Mutating a helical minibinder against a bacterial phosphoglycolate phosphatase

The starting design was a 71-residue minibinder that lay against its target, a bacterial phosphoglycolate phosphatase, using its third and fourth helices and the loop between them. Nothing was measured in a lab: every structure and every effect described here was computed.

Target sequence: MNTKKIIFFDGDGTTWYPKATKRKIVPHWIYSDKKIGDKYFKHLVLTPSALATLKKLKKLGIILVLLSTHPHPPKEADILLKEKVKHLKLEKLFDEFYSSRDYPGGKGELIVKILKKKHIPKSNALMIGDSYRYDYLSAKKVGVDVFLIESEYLALKGRRVKKVIKELKDIVEILS

Starting binder sequence: SELKEILKKLEKIEDDDEMIKGLDELVKFLKEKGYPKNMIYHRQFEADNFKEGDISIKMVKKVLKRVRKSL

The predicted pose of the binder on its target:
């Protein structure tokens, strides 16, 4: 029985990644590539099963929210997020998009604010991301269920993380 | 170039504490030489993530090599 009414998604490494490296290398290299420059969004693709999964979740009536950390000042981070969302044609799949740079407490603080505004209990929320600190710890600290997506760059030495998935389509199994 | 040589040196580091220091020096160099904000912000972000244990030294080296080859 599914109890989740809202799902929060990380961007880089989770919903999209650089086509050239996928989940083999931390995705933020693309923003420092001199040859690519400002055209980085043209080199991003949706991760496997992302499109089909988001469509299915939307048909189930689940609220879909994108939360992206981008290490730029808040206004720049907002612009970069909008460019990526537009290029990847995500405007109609996600209900809302946020750059977490406007929130000093990170994604966890933002999640709590969104849940309060929508009158949704934390027990009805799920977070998916690829970062131990910015996704897993941040959501866990505020009492929201969170799964990490597997990658070659996720370093979990000495850390016990049981909630790991391989692809976004695995969310459907979690909800069952 | 001087940046290429710095990156080559960092790629050979095997000790975590040496890499933490090397990445901090890289960010300082980028700031002092006036490199683009994208490079400075993302090299700082990665340095912080490595220091916190969120990415491995192997992955840092892969990123540094990719940045070097893009120059």
């Amino acid at each position: 029985m599914n109890t989740k009414k809202i799902i929060f998604f990380d961007g880089d490494g989770t919903t999209w990644y650089p086509k050239a490296t996928k989940r083999k290398i931390v995705p933020h290299w693309i923003y420092s590539d001199k040859k690519i420059g400002d055209k980085y969004f043209k080199h991003l693709v949706l991760t496997p099963s992302a499109l089909a999964t988001l469509k299915k979740l939307k048909k189930l009536g689940i609220i879909l929210v994108l939360l992206s950390t981008h290490p730029h000042p808040p206004k720049e981070a907002d612009i970069l997020l909008k460019e990526k969302v537009k290029h990847l044609k995500l405007e109609k799949l996600f209900d809302e998009f946020y750059s977490s740079r406007d929130y000093p407490g990170g994604k966890g603080e933002l999640i709590v604010k969104i849940l309060k505004k929508k009158h949704i209990p934390k027990s009805n929320a799920l977070m998916i991301g690829d970062s131990y600190r910015y996704d897993y710890l941040s959501a866990k600290k505020v009492g929201v269920d969170v799964f990490l997506i597997e990658s070659e760059y996720l370093a979990l030495k000495g850390r016990r993380v049981k909630k790991v998935i391989k692809e976004l389509k695995d969310i459907v199994e979690i909800l069952s | 170039s001087e940046l290429k040589e710095i990156l080559k040196k960092l790629e050979k580091i095997e000790d975590d504490d040496e890499m933490i220091k090397g990445l901090d020096e890289l960010v300082k160099f980028l700031k002092e030489k006036g490199y683009p904000k994208n490079m400075i912000y993302h090299r700082q972000f990665e340095a912080d993530n490595f220091k916190e244990g969120d990415i491995s030294i192997k992955m840092v080296k892969k990123v540094l090599k990719r940045v070097r080859k893009s120059l």

On binder helix 3, Tyr41, His42 and Phe45 covered the target's Pro71–Pro73 loop, with the latter two also meeting target His28. The connecting loop brought binder Asp54 up to target Arg133 and Arg159, and helix 4 ran past target Ile25 and Trp29 to end beside Asp33 and Lys34. Each variant was built on, and compared with, the best design so far, called the reference. Mutations always refer to the binder.

Ser70→Asn ranked far worse than the starting design. Near the end of helix 4, the serine had hydrogen-bonded to the backbone of target Lys34. Asparagine bonded to Asp33 instead, and both it and binder Leu71 lost touch with Lys34. The larger side chain probably could not sit the same way against this loop.

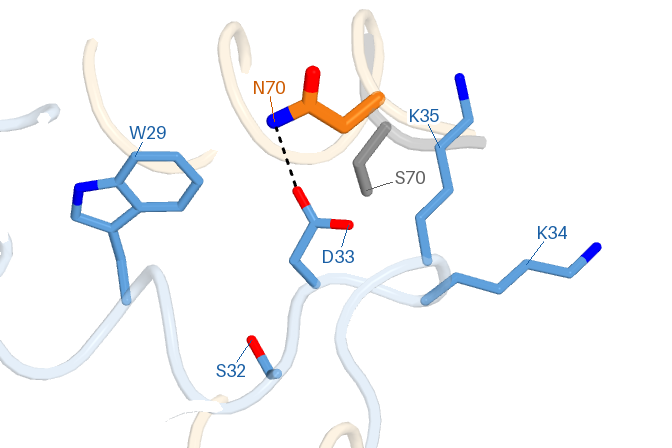
Ser70→Asn beside target Asp33 and Lys34, with the old side chain in gray, the new one in orange and target residues in blue. In every panel, a dashed line is a polar contact in that particular model; the text counts only contacts that most of the models share.

Arg66→Leu was predicted to improve binding and became the reference. The helix 4 arginine had lain against target Thr21 and Trp29 without forming a salt bridge. Leucine kept Trp29 and exchanged Thr21 for Ile25, although binder Val63 slipped off Trp29. A compact hydrocarbon side chain plausibly suits this nonpolar patch better than a long, charged one.

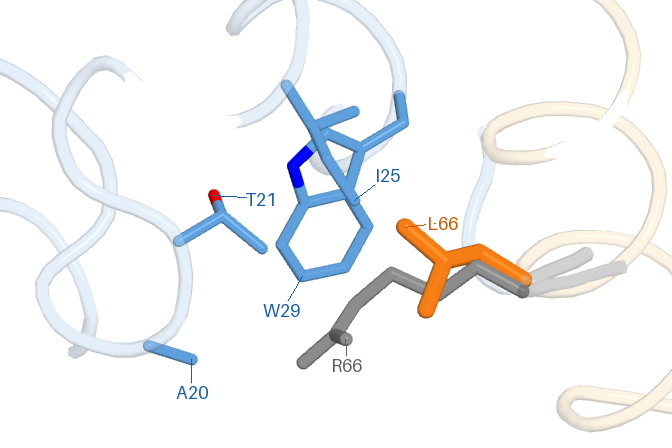
Arg66→Leu with target Thr21, Ile25 and Trp29.

Asp48→Lys underperformed in silico and was dropped. The aspartate, on helix 3, had no lasting contact with the target, whereas lysine hydrogen-bonded to Tyr134. Elsewhere contacts shuffled, and binder Ser70 lost its bond to the Lys34 backbone. An added positive charge near target Arg133 may also have been unwelcome.

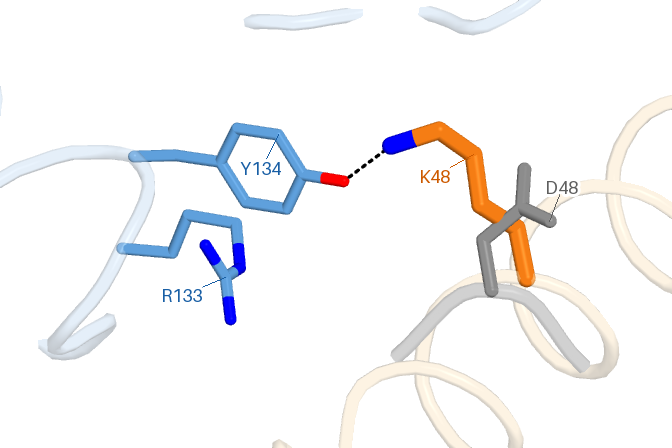
Asp48→Lys near target Arg133 and Tyr134.

Met39→Ile + Glu52→Gln + Val67→Glu + Ser70→Asp ranked far below the reference. Ile39 settled against target Ser32, Gln52 added hydrogen bonds to Arg133, and Glu67 only grazed the surface. Asp70, however, lost the Lys34 backbone bond and put its negative charge near target Asp33, while binder Leu66 came off Ile25. Repulsion is a reasonable suspect, though the mutations could not be separated here.

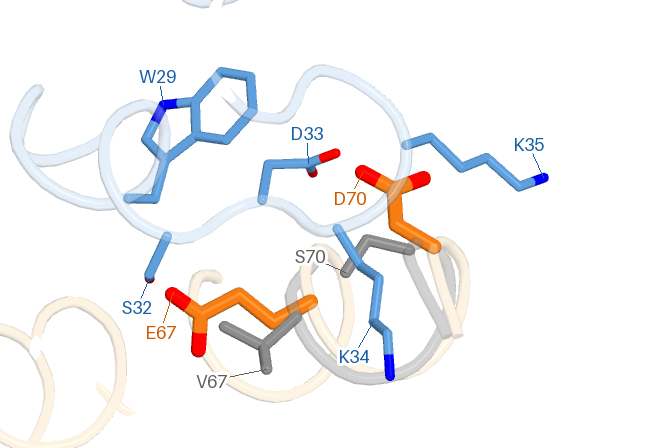
Ser70→Asp and Val67→Glu along target Trp29 and Ser32 to Lys35.

Asn38→Lys + Phe45→Asn + Ile55→Thr + Leu66→Met was predicted to be very harmful. The variant could not be placed reliably on the target, so there were no new contacts to read. In the reference, Asn38 had bonded to the backbone of target Tyr31, Ile55 had been marginal, and Phe45 and Leu66 had supplied nonpolar packing on separate helices. Disturbing both patches together may have been too much.

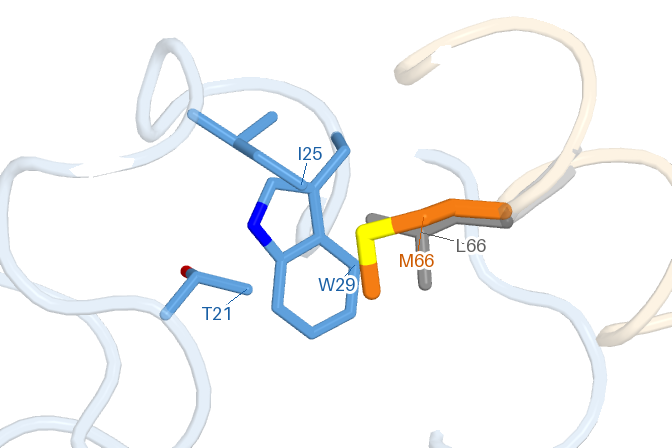
Leu66→Met with target Thr21, Ile25 and Trp29.

Met39→Leu + Glu52→His + Asp54→Val + Lys62→Arg ranked worse. Position 39 still only brushed target Ser32, and Arg62 gained a hydrogen bond to the Lys24 backbone. His52 and Val54 both stayed against target Arg133, but the backbone bond from position 52 to Arg159 disappeared, as did the salt bridges of Asp54. Leaving those arginines without polar partners could explain the decline, though no mutation was isolated.

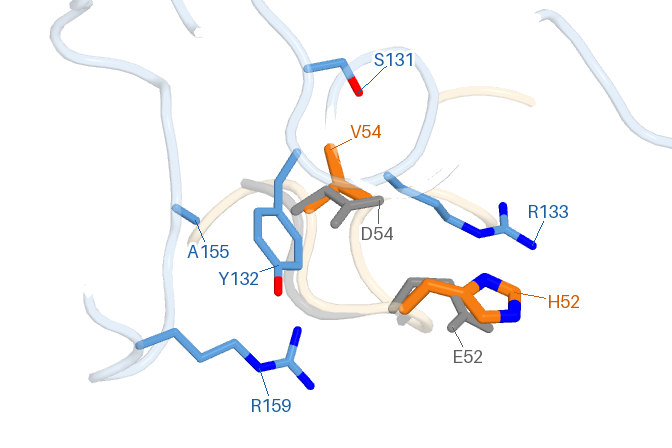
Asp54→Val and Glu52→His facing target Arg133 and Arg159.

On its own, Ser70→Asp was predicted to impair binding. Where serine had rested on target Asp33 and bonded to the Lys34 backbone, aspartate hardly reached Lys34, and binder Lys69 lost its backbone bond to Lys35. Since neutral asparagine had also fared poorly, size and hydrogen-bond geometry seem a better common explanation than charge alone.

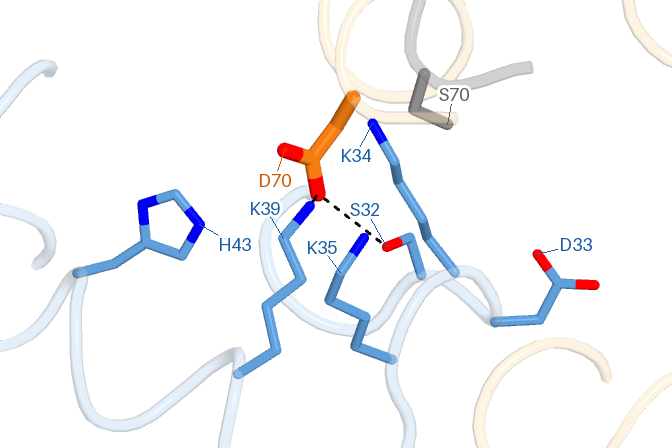
Ser70→Asp beside target Asp33, Lys34 and Lys35.

Gly53→Glu underperformed by a wide margin in silico, and no dependable bound arrangement emerged. The glycine, in the loop after helix 3, had hydrogen-bonded through its backbone to target Arg159. Glutamate might look like a natural partner for arginine, but glycine permits backbone angles that other residues resist, and this turn may need them.

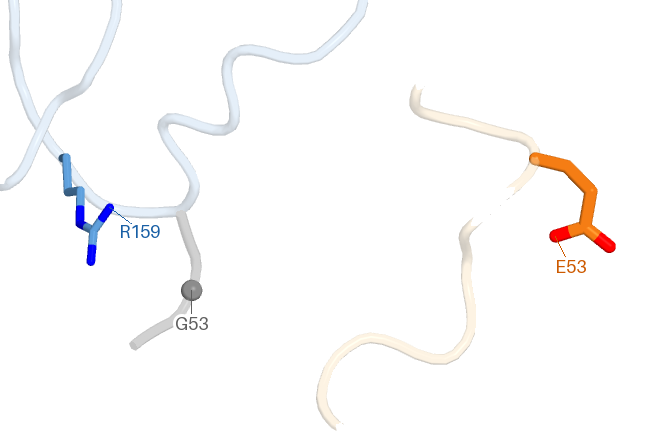
Gly53→Glu near target Arg159, with the variant laid onto the reference's pose.

Asn38→Ser + His42→Asn + Met59→Gln + Val67→Leu outperformed the reference in silico and replaced it, with Leu66 retained. Ser38 traded a bond to the target's Tyr31 backbone for packing against His72. The smaller Asn42 let go of Tyr31 and His72 but kept His28, Ser32 and Pro71. On helix 4, where methionine had only leaned on target Ile25, Val26 and Tyr153, Gln59 hydrogen-bonded to the backbone of Lys24 and Val26 while keeping Tyr153. Leu67 remained peripheral, and binder Val63 returned to Trp29. Satisfying exposed backbone with an amide is an attractive explanation, but the credit belongs to the set.

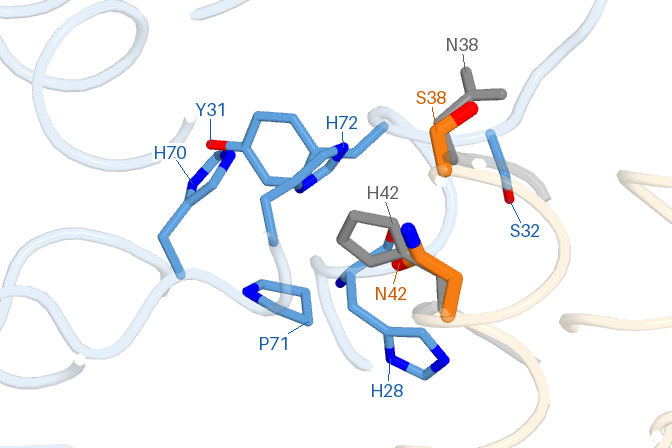
His42→Asn and Asn38→Ser among target His28, Tyr31, Ser32, Pro71 and His72.

Asp54→Asn was predicted to be harmless, ranking about level, and the reference stood. The loop's aspartate had formed salt bridges with target Arg133 and Arg159. Asparagine gave these up for hydrogen bonds to Ser131 and the Arg133 backbone. The charge therefore appeared dispensable when a similarly sized polar group found other partners.

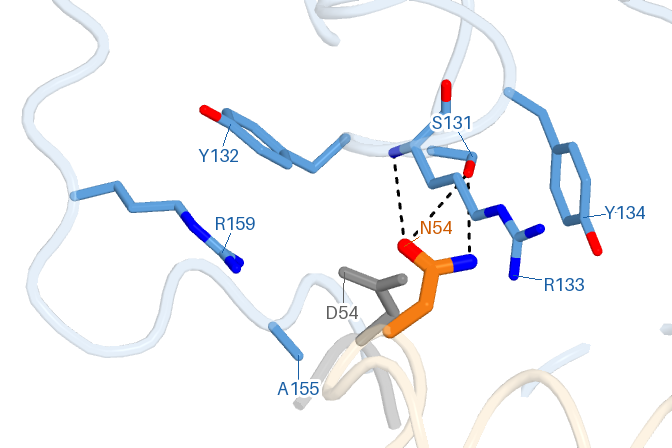
Asp54→Asn with target Ser131, Arg133 and Arg159.

Phe45→Asn, this time alone, ranked worse. The helix 3 ring had nestled among target His28, Pro71 and Tyr134, and asparagine replaced all of that with a hydrogen bond to Tyr134. Binder Val63 also left Trp29. A small amide presumably could not make up for the lost aromatic surface.

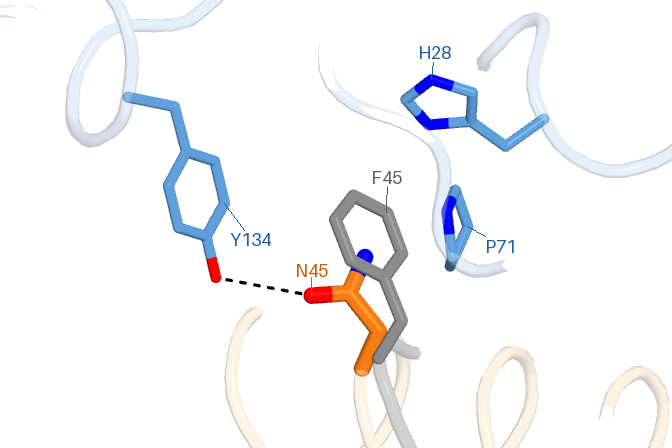
Phe45→Asn among target His28, Pro71 and Tyr134.

Asn42→Gln + Glu52→Lys + Asp54→Glu + Leu66→Ile was predicted to impair binding severely. Gln42 gained a bond to the target's His28 backbone but left Pro71, while Ile66 kept the same partners as leucine. Lys52 put a positive charge where glutamate had paired with target Arg133, and Glu54 made hydrogen bonds in place of aspartate's salt bridges. The charge reversal, together with the loss of both positions' ion pairs, is a plausible but unisolated cause.

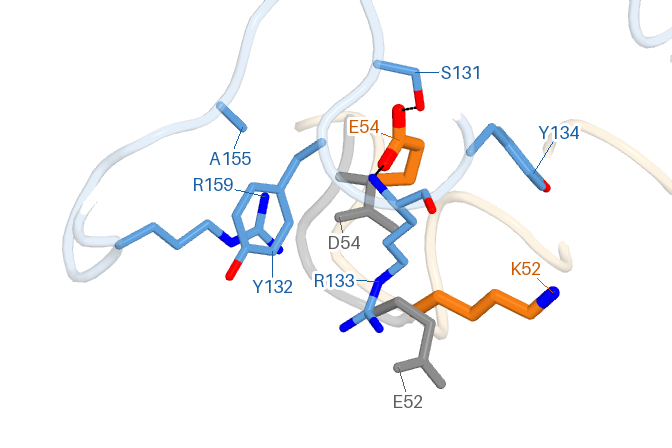
Asp54→Glu and Glu52→Lys near target Ser131, Arg133, Tyr134 and Arg159.

Asn42→Leu + Arg43→Met + Gln59→Ile + Lys69→Ile fell far short of the reference in silico. Leu42 added contact with target Tyr31, and Ile69 preserved the backbone bond to Lys35. But Met43 could not replace arginine's hydrogen bond to Ser32, Ile59 lacked glutamine's bonds to the Lys24 and Val26 backbone, and binder Ser70 detached from Lys34. Together, these nonpolar side chains probably left too many polar groups unsatisfied.

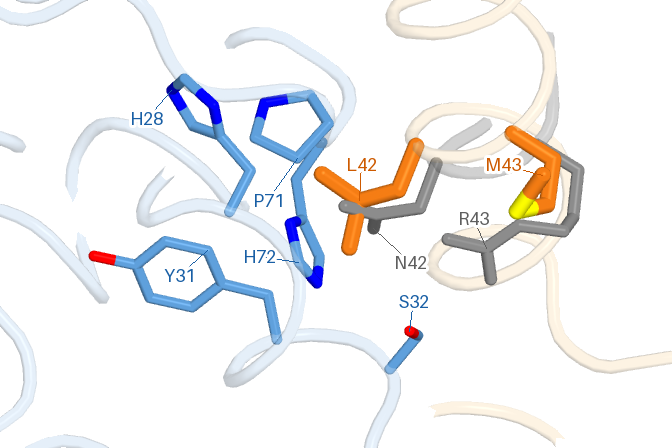
Asn42→Leu and Arg43→Met beside target His28, Tyr31, Ser32 and Pro71.

Glu46→Phe ranked much worse. The helix 3 glutamate had hydrogen-bonded to target His28, whereas phenylalanine spread over Val26, His28 and Trp29, and binder Asn42 picked up new hydrogen bonds. These contacts do not readily explain so large a drop. His28 may need its polar partner, or the ring may be too bulky here.

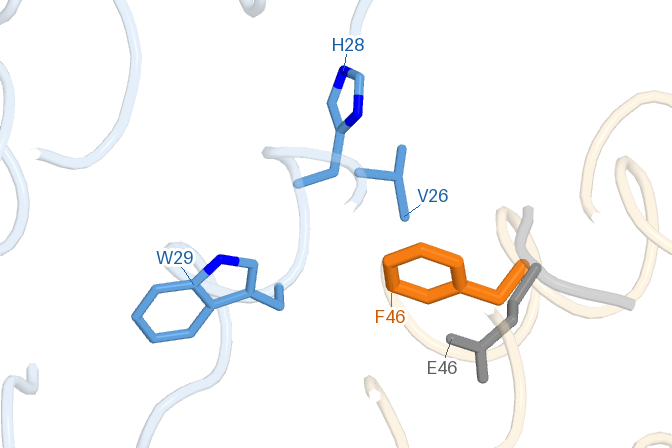
Glu46→Phe against target Val26, His28 and Trp29.

Pro36→Arg made no appreciable difference in silico and was not kept. The proline, in the loop before helix 3, had only skimmed target Lys34, and arginine reached out to form a salt bridge with target Asp38. An ion pair at the rim of an interface competes with water, which may be why it added nothing.

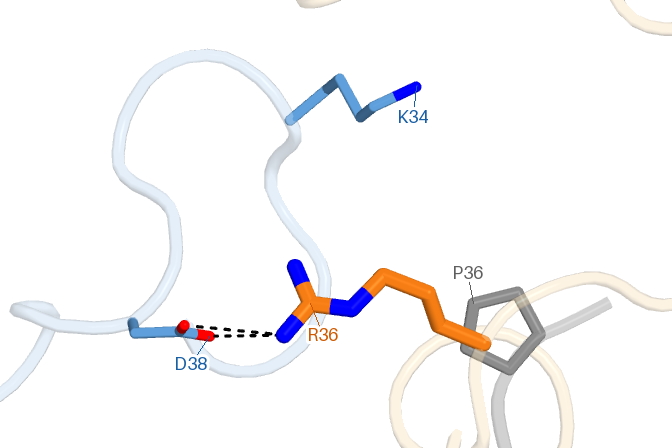
Pro36→Arg near target Lys34 and Asp38.

The best design overall carried Asn38→Ser + His42→Asn + Met59→Gln + Arg66→Leu + Val67→Leu. It ranked far better than the starting design, and its interface was predicted with confidence.

Final binder sequence: SELKEILKKLEKIEDDDEMIKGLDELVKFLKEKGYPKSMIYNRQFEADNFKEGDISIKQVKKVLKLLRKSL

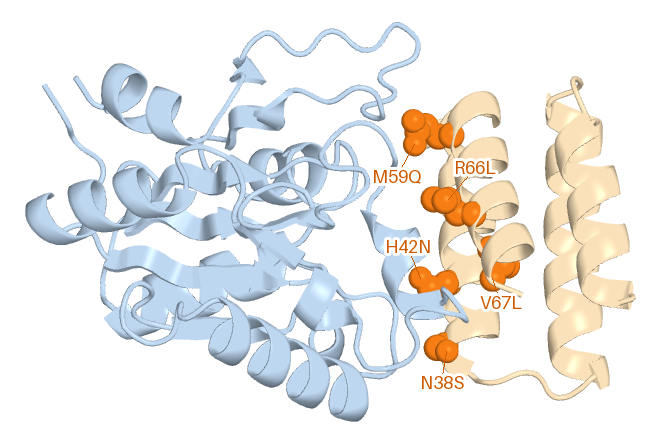
The final complex, with the target in pale blue, the binder in pale orange and the side chains that differ from the start as orange spheres.

For this target, the predictions favor nonpolar anchors set among well-placed polar groups. The anchors are an aromatic ring at binder position 45, against target His28, Pro71 and Tyr134, and leucine at 66, against Ile25 and Trp29. The favored polar partners are Glu46 for target His28 and a small Ser70 for the Lys34 backbone. The binder's loop did best with glycine at 53 and a short polar residue, aspartate or asparagine, at 54 beside the target's arginines. Ser38, Asn42 and Gln59 were predicted to help only as a set with Leu67, and the case for keeping Arg43 and Glu52 likewise rests on combined mutations.

The predictions argue against enlarging positions 53 or 70, putting lysine at 48 near target Arg133, shrinking the ring at 45 to an amide, or swapping hydrogen-bonding side chains wholesale for nonpolar ones. They also give little reason to chase a new contact for its own sake, since the extra packing at 46 and the rim salt bridge at 36 brought no predicted gain.